# Fitting a nanobody to a JAB domain protein

The target is a JAB domain-containing protein, possibly just one domain of it.

Target sequence: MPQLREYLTPGEERVGFILRSGEIVEVKNVCEKPEEGFEVSGDDLLKHLPEIVGTWHTHPSGSSNLSMEDMAGFLNWPDWEHFIVGQDGVTRYVVSEGDLLVA

Starting nanobody: QVQLVESGGGLVQAGDSLRLACAASGINFLLYALGWFRQAPGKEREYIARIMPGGGRAYYADSVKGRYTISRDNAKNTAYLQMNSLKPEDTANYYCAARSAILSRNPSDGVVYWGQGTQVTVSS

Computed backbone of the complex, before any changes:
């Protein structure tokens, strides 16, 4: 998913979905401190839920490595693929047996 | 007002099967993980199984793995626990729980709602 690199912009984390069609959708980051994290509203999840096959979010000041803080959100949606966009590029994570693996 | 109502408990014999249901109202069911817990007299509450939203991936405690199956029917806002090969040590009050499945970098613990419980008694 190298096209996700274009979403890496300074300052705030950006977040969105990858739909079954392959469309990349950005949604509002509703985190109170969007420069330090991300959060997706329940309304935005419900709006796209039948079509979502993956998520993406950006680390404006960091790598595409998985942090402990990212894990809990990804584990809530284990059927999806999760992409982190960092300065080193884009890394894909999948849930296997309750854990996250680089795929 | 969120309400979780368990049903399907009762008295059965060792080796029997039983299916519990948990009907939910007052939540957007698609955004919730559902779980089953049990508590025998004089013991702490024990986690049994949970089922995630979306495709319904399920996880089980070792004590019941292979014998219990959790499922969900999103159209009916209901989660199920199929219990097979029941043993006397499975005797307990069984509780349904619902927790919001937050998608964020550092999710706070979501609100957990609990049902009133349904009694399962397994005689030898």
């Amino acid at each position: 998913m190298p096209q996700l690199r274009e979403y890496l912009t300074p300052g705030e984390e950006r977040v969105g979905f990858i739909l079954r069609s392959g469309e990349i959708v950005e949604v509002k980051n509703v985190c109170e401190k969007p420069e330090e994290g991300f959060e997706v509203s329940g309304d935005d999840l419900l709006k796209h839920l039948p079509e979502i096959v993956g998520t993406w979010h950006t680390h404006p000041s960091g790598s595409s490595n998985l942090s402990m803080e990212d894990m809990a959100g990804f584990l809530n949606w284990p059927d999806w693929e999760h992409f982190i966009v960092g300065q080193d590029g884009v890394t894909r994570y999948v849930v296997s047996e309750g854990d996250l693996l680089v795929a | 007002q969120v309400q979780l109502v368990e049903s399907g408990g009762g008295l059965v014999q060792a080796g029997d099967s039983l299916r519990l249901a948990c009907a939910a109202s007052g939540i957007n069911f698609l955004l919730y993980a559902l779980g089953w817990f049990r508590q025998a007299p004089g013991k702490e509450r024990e986690y049994i199984a949970r089922i995630m939203p979306g495709g319904g991936r399920a996880y089980y405690a070792d004590s019941v793995k292979g014998r219990y199956t959790i499922s969900r029917d999103n159209a009916k806002n209901t989660a199920y626990l199929q219990m097979n090969s029941l043993k006397p040590e499975d005797t307990a009050n069984y509780y349904c729980a619902a927790r919001s499945a937050i998608l964020s970098r550092n999710p706070s613990d979501g609100v957990v709602y609990w049902g009133q419980g349904t009694q399962v008694t397994v005689s030898s």

The site includes the target's loop around F38, helical residues L45 and L46, and a stretch from E69 to D79. The nanobody reaches it with its three binding loops, CDR1, CDR2 and CDR3. Numbering runs sequentially along each chain, not by an antibody scheme, and residues belong to the nanobody unless identified as the target's.

All structures and binding outcomes here are computed, not measured. Each candidate mutates the working design, meaning the best one so far.

## The CDR2 and CDR3 contacts

What do M52V and A101F together do to binding? The predicted effect is strongly negative. M52 rests against target N76 and P78, while A101 sits against target N76 and W77, hydrogen bonding to the latter through its backbone. The mutant has no reliable pose. Phenylalanine may be too large for alanine's space, but either mutation could be responsible.

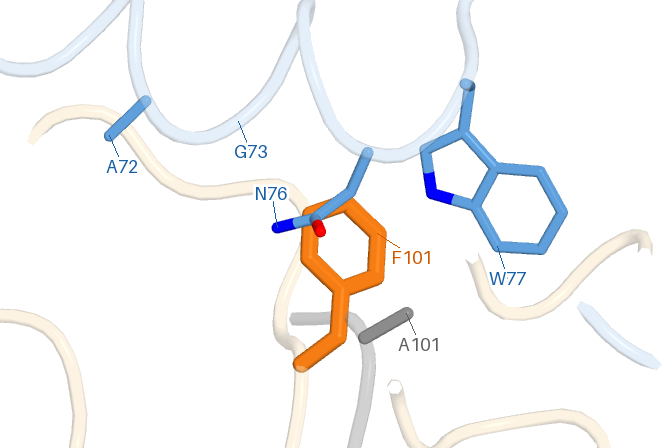
A101F beside target A72, G73, N76 and W77, with the old side chain gray, the new one orange and target residues blue. Here and below, any dashes link polar atoms that lie close in one sampled model; the text follows the consensus of the predictions, so the two can differ.

Does G55A with P107L make a tighter or a looser binder? Neither: predicted affinity is about the same, so the starting design stays. A55 keeps the backbone hydrogen bond to target D79 and adds packing there. Position 107 trades target A72 for E69. Elsewhere, R105 gains target H59 and L103 loses target W77.

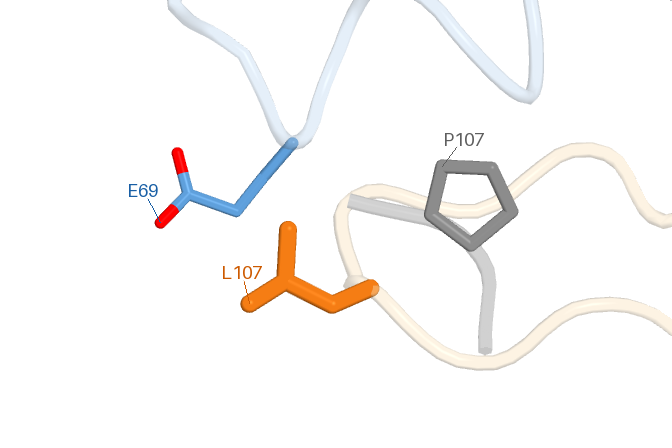
P107L near target E69, with the old binder laid onto the new pose.

Are G55S and L103S worth making? Probably not; binding is predicted to fall sharply. L103 nestles among target F38, V40, L45 and W77, and pairs its backbone with target V40. The mutant cannot be placed with confidence. A small, polar serine would cover that hydrophobic patch poorly, although G55S may contribute too.

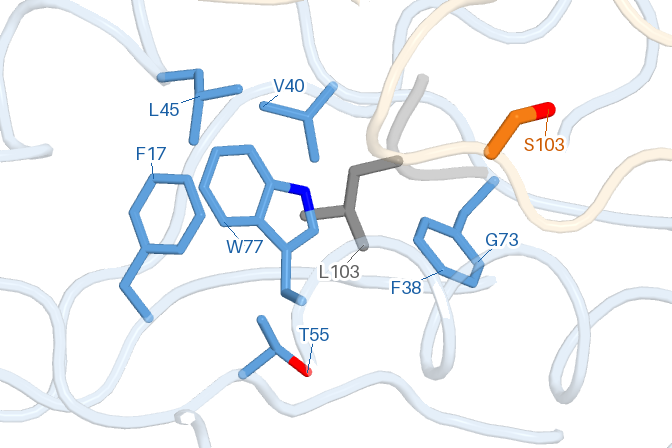
L103S among target F17, F38, V40, L45 and W77.

## Around the target's N76, W77 and P78

How does M52R alone affect binding? Very negatively, the prediction says. Methionine's packing on target N76 and P78 gives way to an uncertain pose. Arginine's bulky, charged tip probably suits this surface less well than a slender, nonpolar chain.

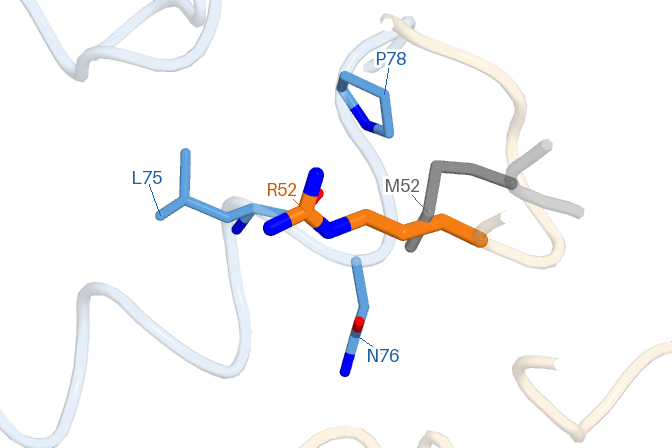
M52R beside target L75, N76 and P78.

Is M52Q tighter or looser than the working design? It is modelled as much looser. Glutamine still touches target P78, and replaces packing on target N76 with hydrogen bonds to the target backbone at L75 and N76. Those bonds may not repay the cost of pulling an amide out of water.

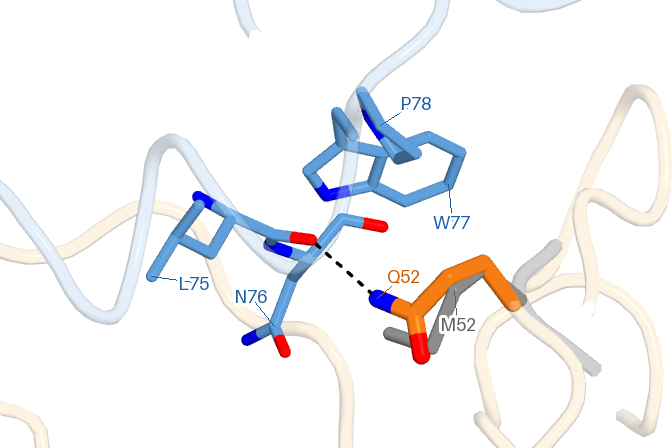
M52Q with target L75, N76, W77 and P78.

Would L31F pay off? Probably not, as a large loss of binding is expected. In CDR1, L31 fits against target G42, L45, L46 and W77, and no dependable pose emerges with phenylalanine. Both side chains are hydrophobic, which suggests that the ring's size or shape is the trouble.

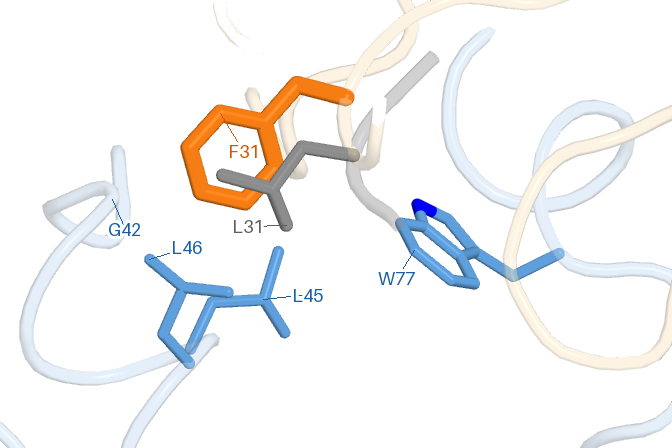
L31F among target G42, L45, L46 and W77.

What is the effect of M52I? Negative for predicted binding. Isoleucine keeps methionine's contacts with target N76 and P78, but L31 loses target W77, and the hydrogen bonds from G55 to target D79 and from R99 to target N76 disappear. Staying nonpolar seems to limit the damage, though the branched shape may shift the surrounding fit.

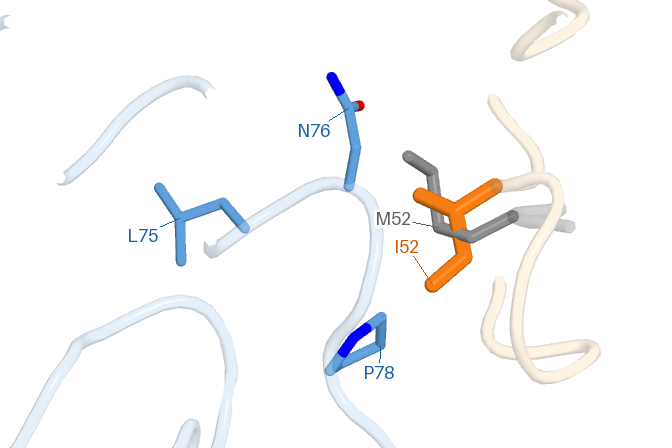
M52I next to target L75, N76 and P78.

Do L30Q and S104G tighten or loosen binding? Neither, by prediction, and they are not kept. Q30 settles against target L49, which leucine only grazes, while G104 gives up most of serine's contact with target E39. R105 picks up target C31 and E36 but loses its salt bridge to target E13, and both it and L103 lose packing on target F38.

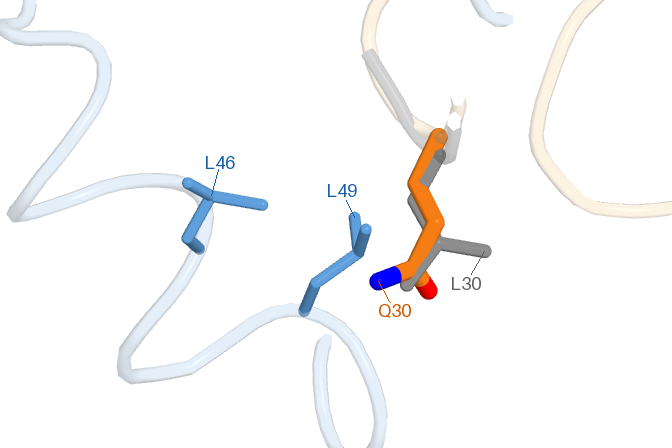
L30Q near target L46 and L49.

Is there a case for P53F with Y59V? Probably not; computed binding drops steeply. P53 lies against target W77, whereas Y59 only brushes target P78, V95 and G98. Replacing proline could disturb both packing and loop shape, but the mutant's pose is unresolved and the two effects cannot be separated.

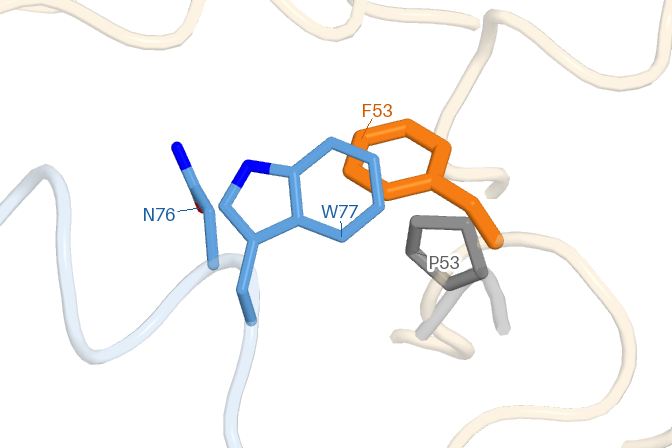
P53F beside target N76 and W77.

## The acidic edges of the site

What do R57V and R105H do to binding? The predicted effect is positive, and this becomes the working design. V57 keeps packing on target P78, giving up arginine's salt bridge to target D79 and its hydrogen bonds to the target backbone. H105 loses the salt bridges to target E13 and D70 but retains target G37, F38 and E69, including the backbone pairing with that phenylalanine.

Elsewhere, I102 gains target E39 and P107 gains target G73. Exposed salt bridges often add little, so smaller residues may fit at little cost, though neither mutation can be credited alone.

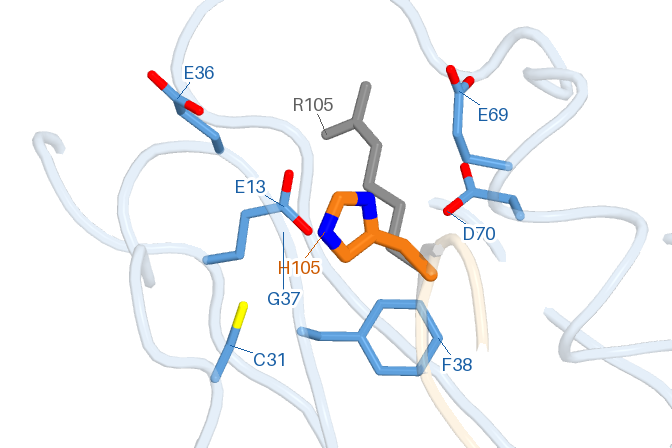
R105H with target residues including E13, G37, F38, E69 and D70.

Is the candidate with S104G and N106R tighter or looser? Tighter, by prediction, and both mutations are carried forward. S104 packs against target E39 and N106 against target E69, while their replacements make only glancing contact. L103 gains target G73, but I102 and P107 lose packing. These contacts do not explain the gain.

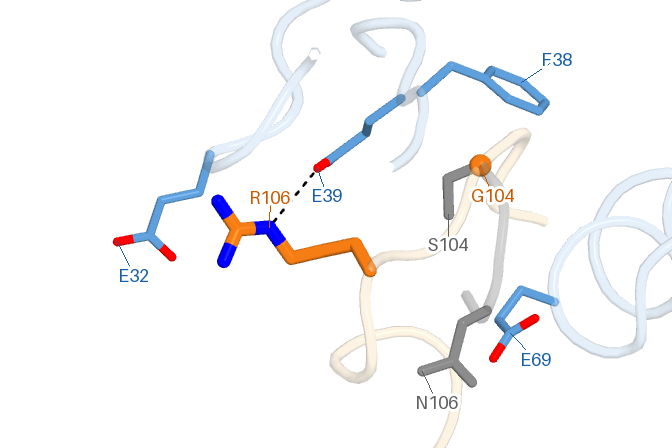
S104G and N106R near target E32, F38, E39 and E69.

Are G54F and V57K worth adding? Probably not; binding is predicted to fall. G54 hardly meets the target, whereas F54 reaches target L49 and P50. K57 touches target P78 as valine does, without forming a salt bridge. G55 loses its backbone hydrogen bond to target D79, perhaps because the loop shifts.

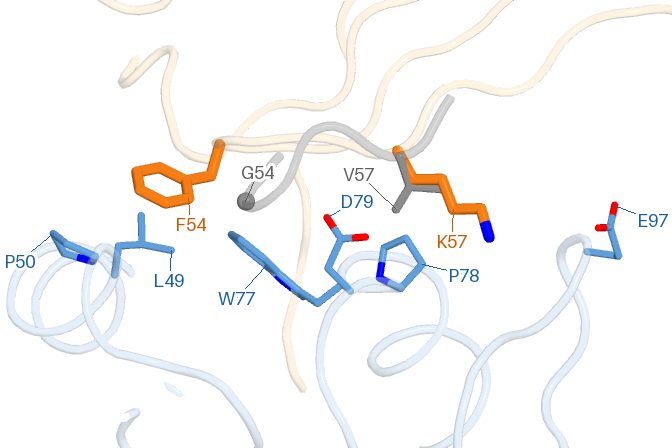
G54F and V57K with target L49, P50, W77, P78, D79 and E97.

## The surface around the target's L46 and W77

How do L30A and A101D affect binding? The computed effect is strongly negative. In the working design, L30 touches target L46 and A101 lies against target N76 and W77; the mutant finds no convincing pose. Burying aspartate's charge is a plausible cause, though shortening L30 may also cost packing.

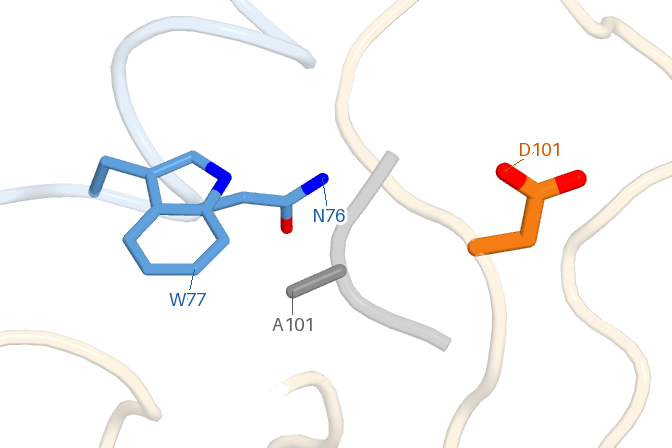
A101D beside target N76 and W77, with the variant laid onto the earlier design's pose.

Does A101V alone bind more tightly or more loosely? Far more loosely, according to the prediction. Valine still touches target N76 and W77, but alanine's backbone hydrogen bond to that tryptophan is gone, and L103 loses target G73. Even a little extra bulk appears to hold the backbone away.

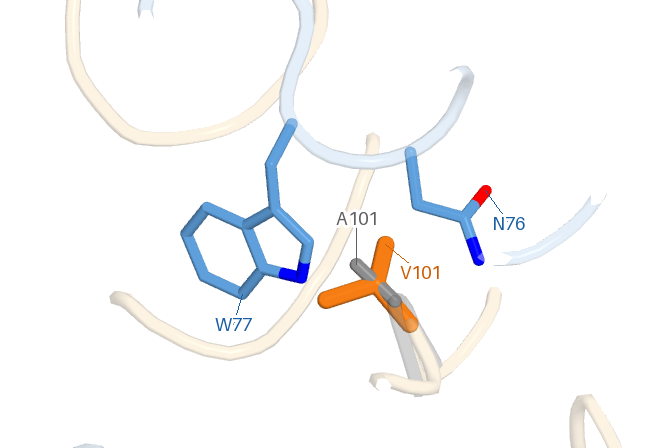
A101V against target N76 and W77.

Would L31V with P53K be worthwhile? Probably not, given a large predicted loss of binding. L31 spans target G42, L45, L46 and W77, and P53 also meets that tryptophan. The mutant gives no trustworthy pose. Valine may fall short of the helix, or lysine may disrupt the surface that proline provides.

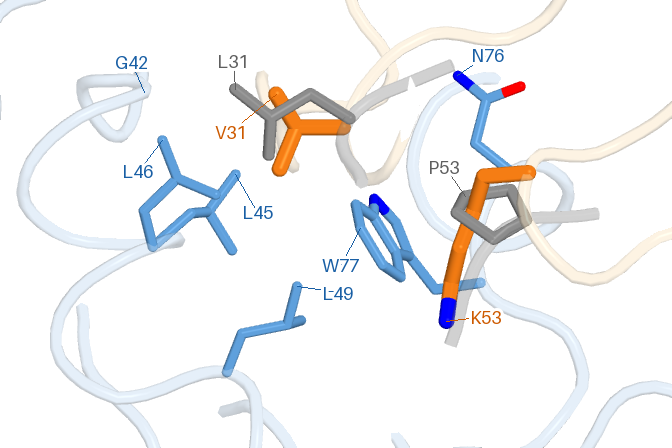
L31V and P53K with target G42, L45, L46, L49, N76 and W77.

## Along CDR3 and the interface rim

What does G104A do to binding? The predicted effect is neutral, so glycine stays. Alanine turns a glancing contact with target E39 into packing, and nothing else changes. There seems to be room for a methyl group, but little reward for it.

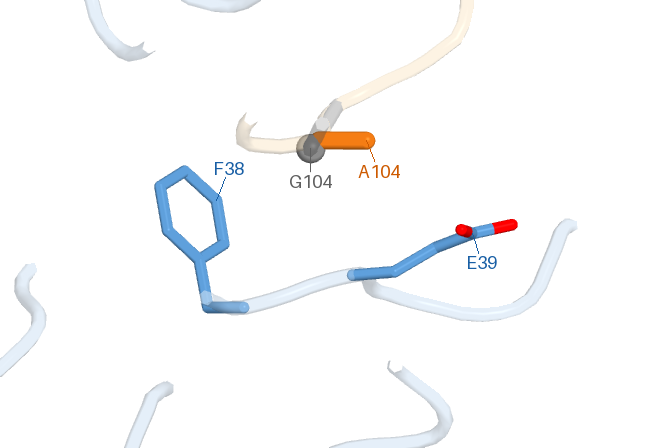
G104A beside target F38 and E39.

Is G54T with H105R tighter or looser? Neither; modelled affinity roughly matches the working design, which is retained. Unlike glycine, T54 packs against target W77 and hydrogen bonds to target D79. R105 keeps the backbone pairing with target F38 and forms a salt bridge to target E36, but lacks the hydrogen bond that histidine now makes to target D70.

Meanwhile, L31 loses target W77, G55 its bond to target D79, and L103 its contact with target T55. The gains and losses may simply cancel.

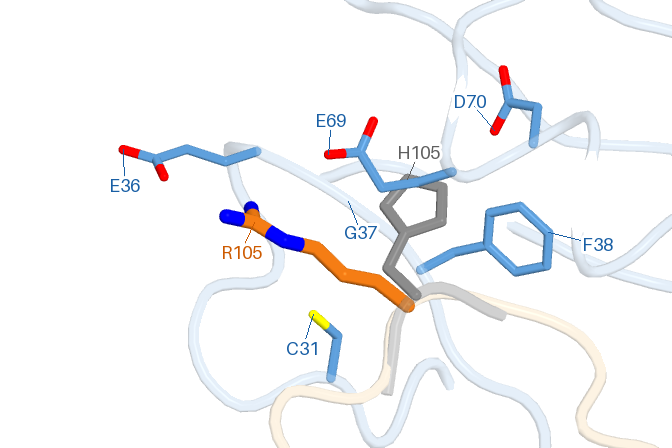
H105R among target C31, E36, G37, F38, E69 and D70.

Is S100V worth making? Probably, yes. A gain in binding is predicted, and it joins the working design. Serine only skims target N76, and valine has no consistent target contact, so the contacts offer no explanation. Valine restricts backbone motion and might steady CDR3 beside A101.

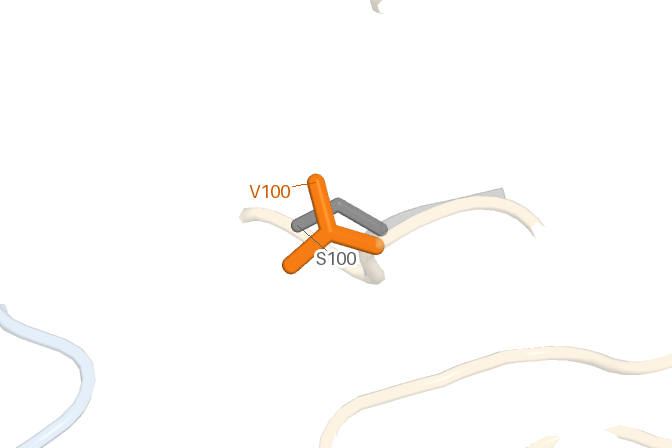
S100V, with no target residue close enough to be drawn.

What is the effect of L30Y with G55Q? Strongly negative for predicted binding. L30 packs against target L46, whereas tyrosine only grazes target L46 and W77. Q55 keeps glycine's backbone hydrogen bond to target D79 and adds packing. Lost helix contact or strain in CDR2 could be responsible, but the contacts do not clearly account for so large a drop.

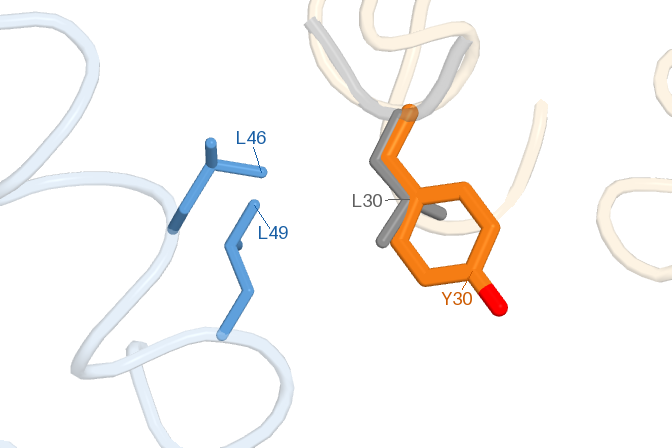
L30Y near target L46 and L49.

## The whole interface

The best design carries R57V, S100V, S104G, R105H and N106R. It is predicted to bind far better than the start, with a confidently modelled interface. In that structure, R106 forms a salt bridge with target E39 and Y59 rests on target G98.

Final sequence: QVQLVESGGGLVQAGDSLRLACAASGINFLLYALGWFRQAPGKEREYIARIMPGGGVAYYADSVKGRYTISRDNAKNTAYLQMNSLKPEDTANYYCAARVAILGHRPSDGVVYWGQGTQVTVSS

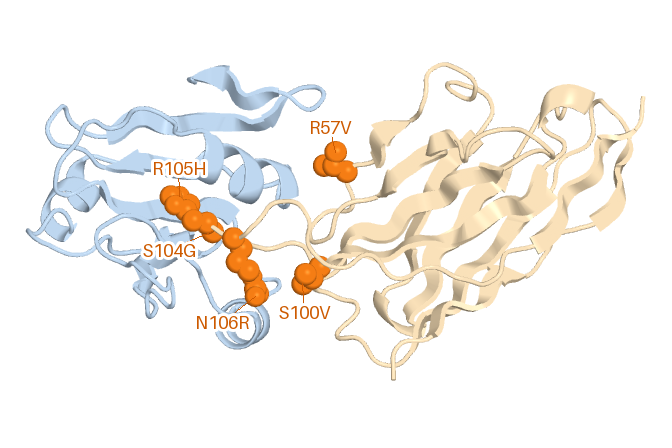
The final complex, with the target pale blue, the binder pale orange and side chains that differ from the start as orange spheres.

The predictions favor a closely fitted, mostly nonpolar surface around target W77: leucine at 31, methionine at 52, proline at 53, alanine at 101 and leucine at 103. Single mutations support the choices at 31, 52 and 101, while the evidence for 53 and 103 comes from paired changes. Backbone hydrogen bonds from positions 55, 101, 102, 103 and 105, along with R99's bond to target N76, complete the fit.

The rim allows more variety. The predictions favor V57 with H105, G104 with R106, and valine at 100, and they tolerate alanine at 104. They argue against extra bulk at 101, phenylalanine at 31, and polar, charged or branched replacements at 52. On this target, an added hydrogen bond or salt bridge is not expected to help if it disturbs the close packing at the center.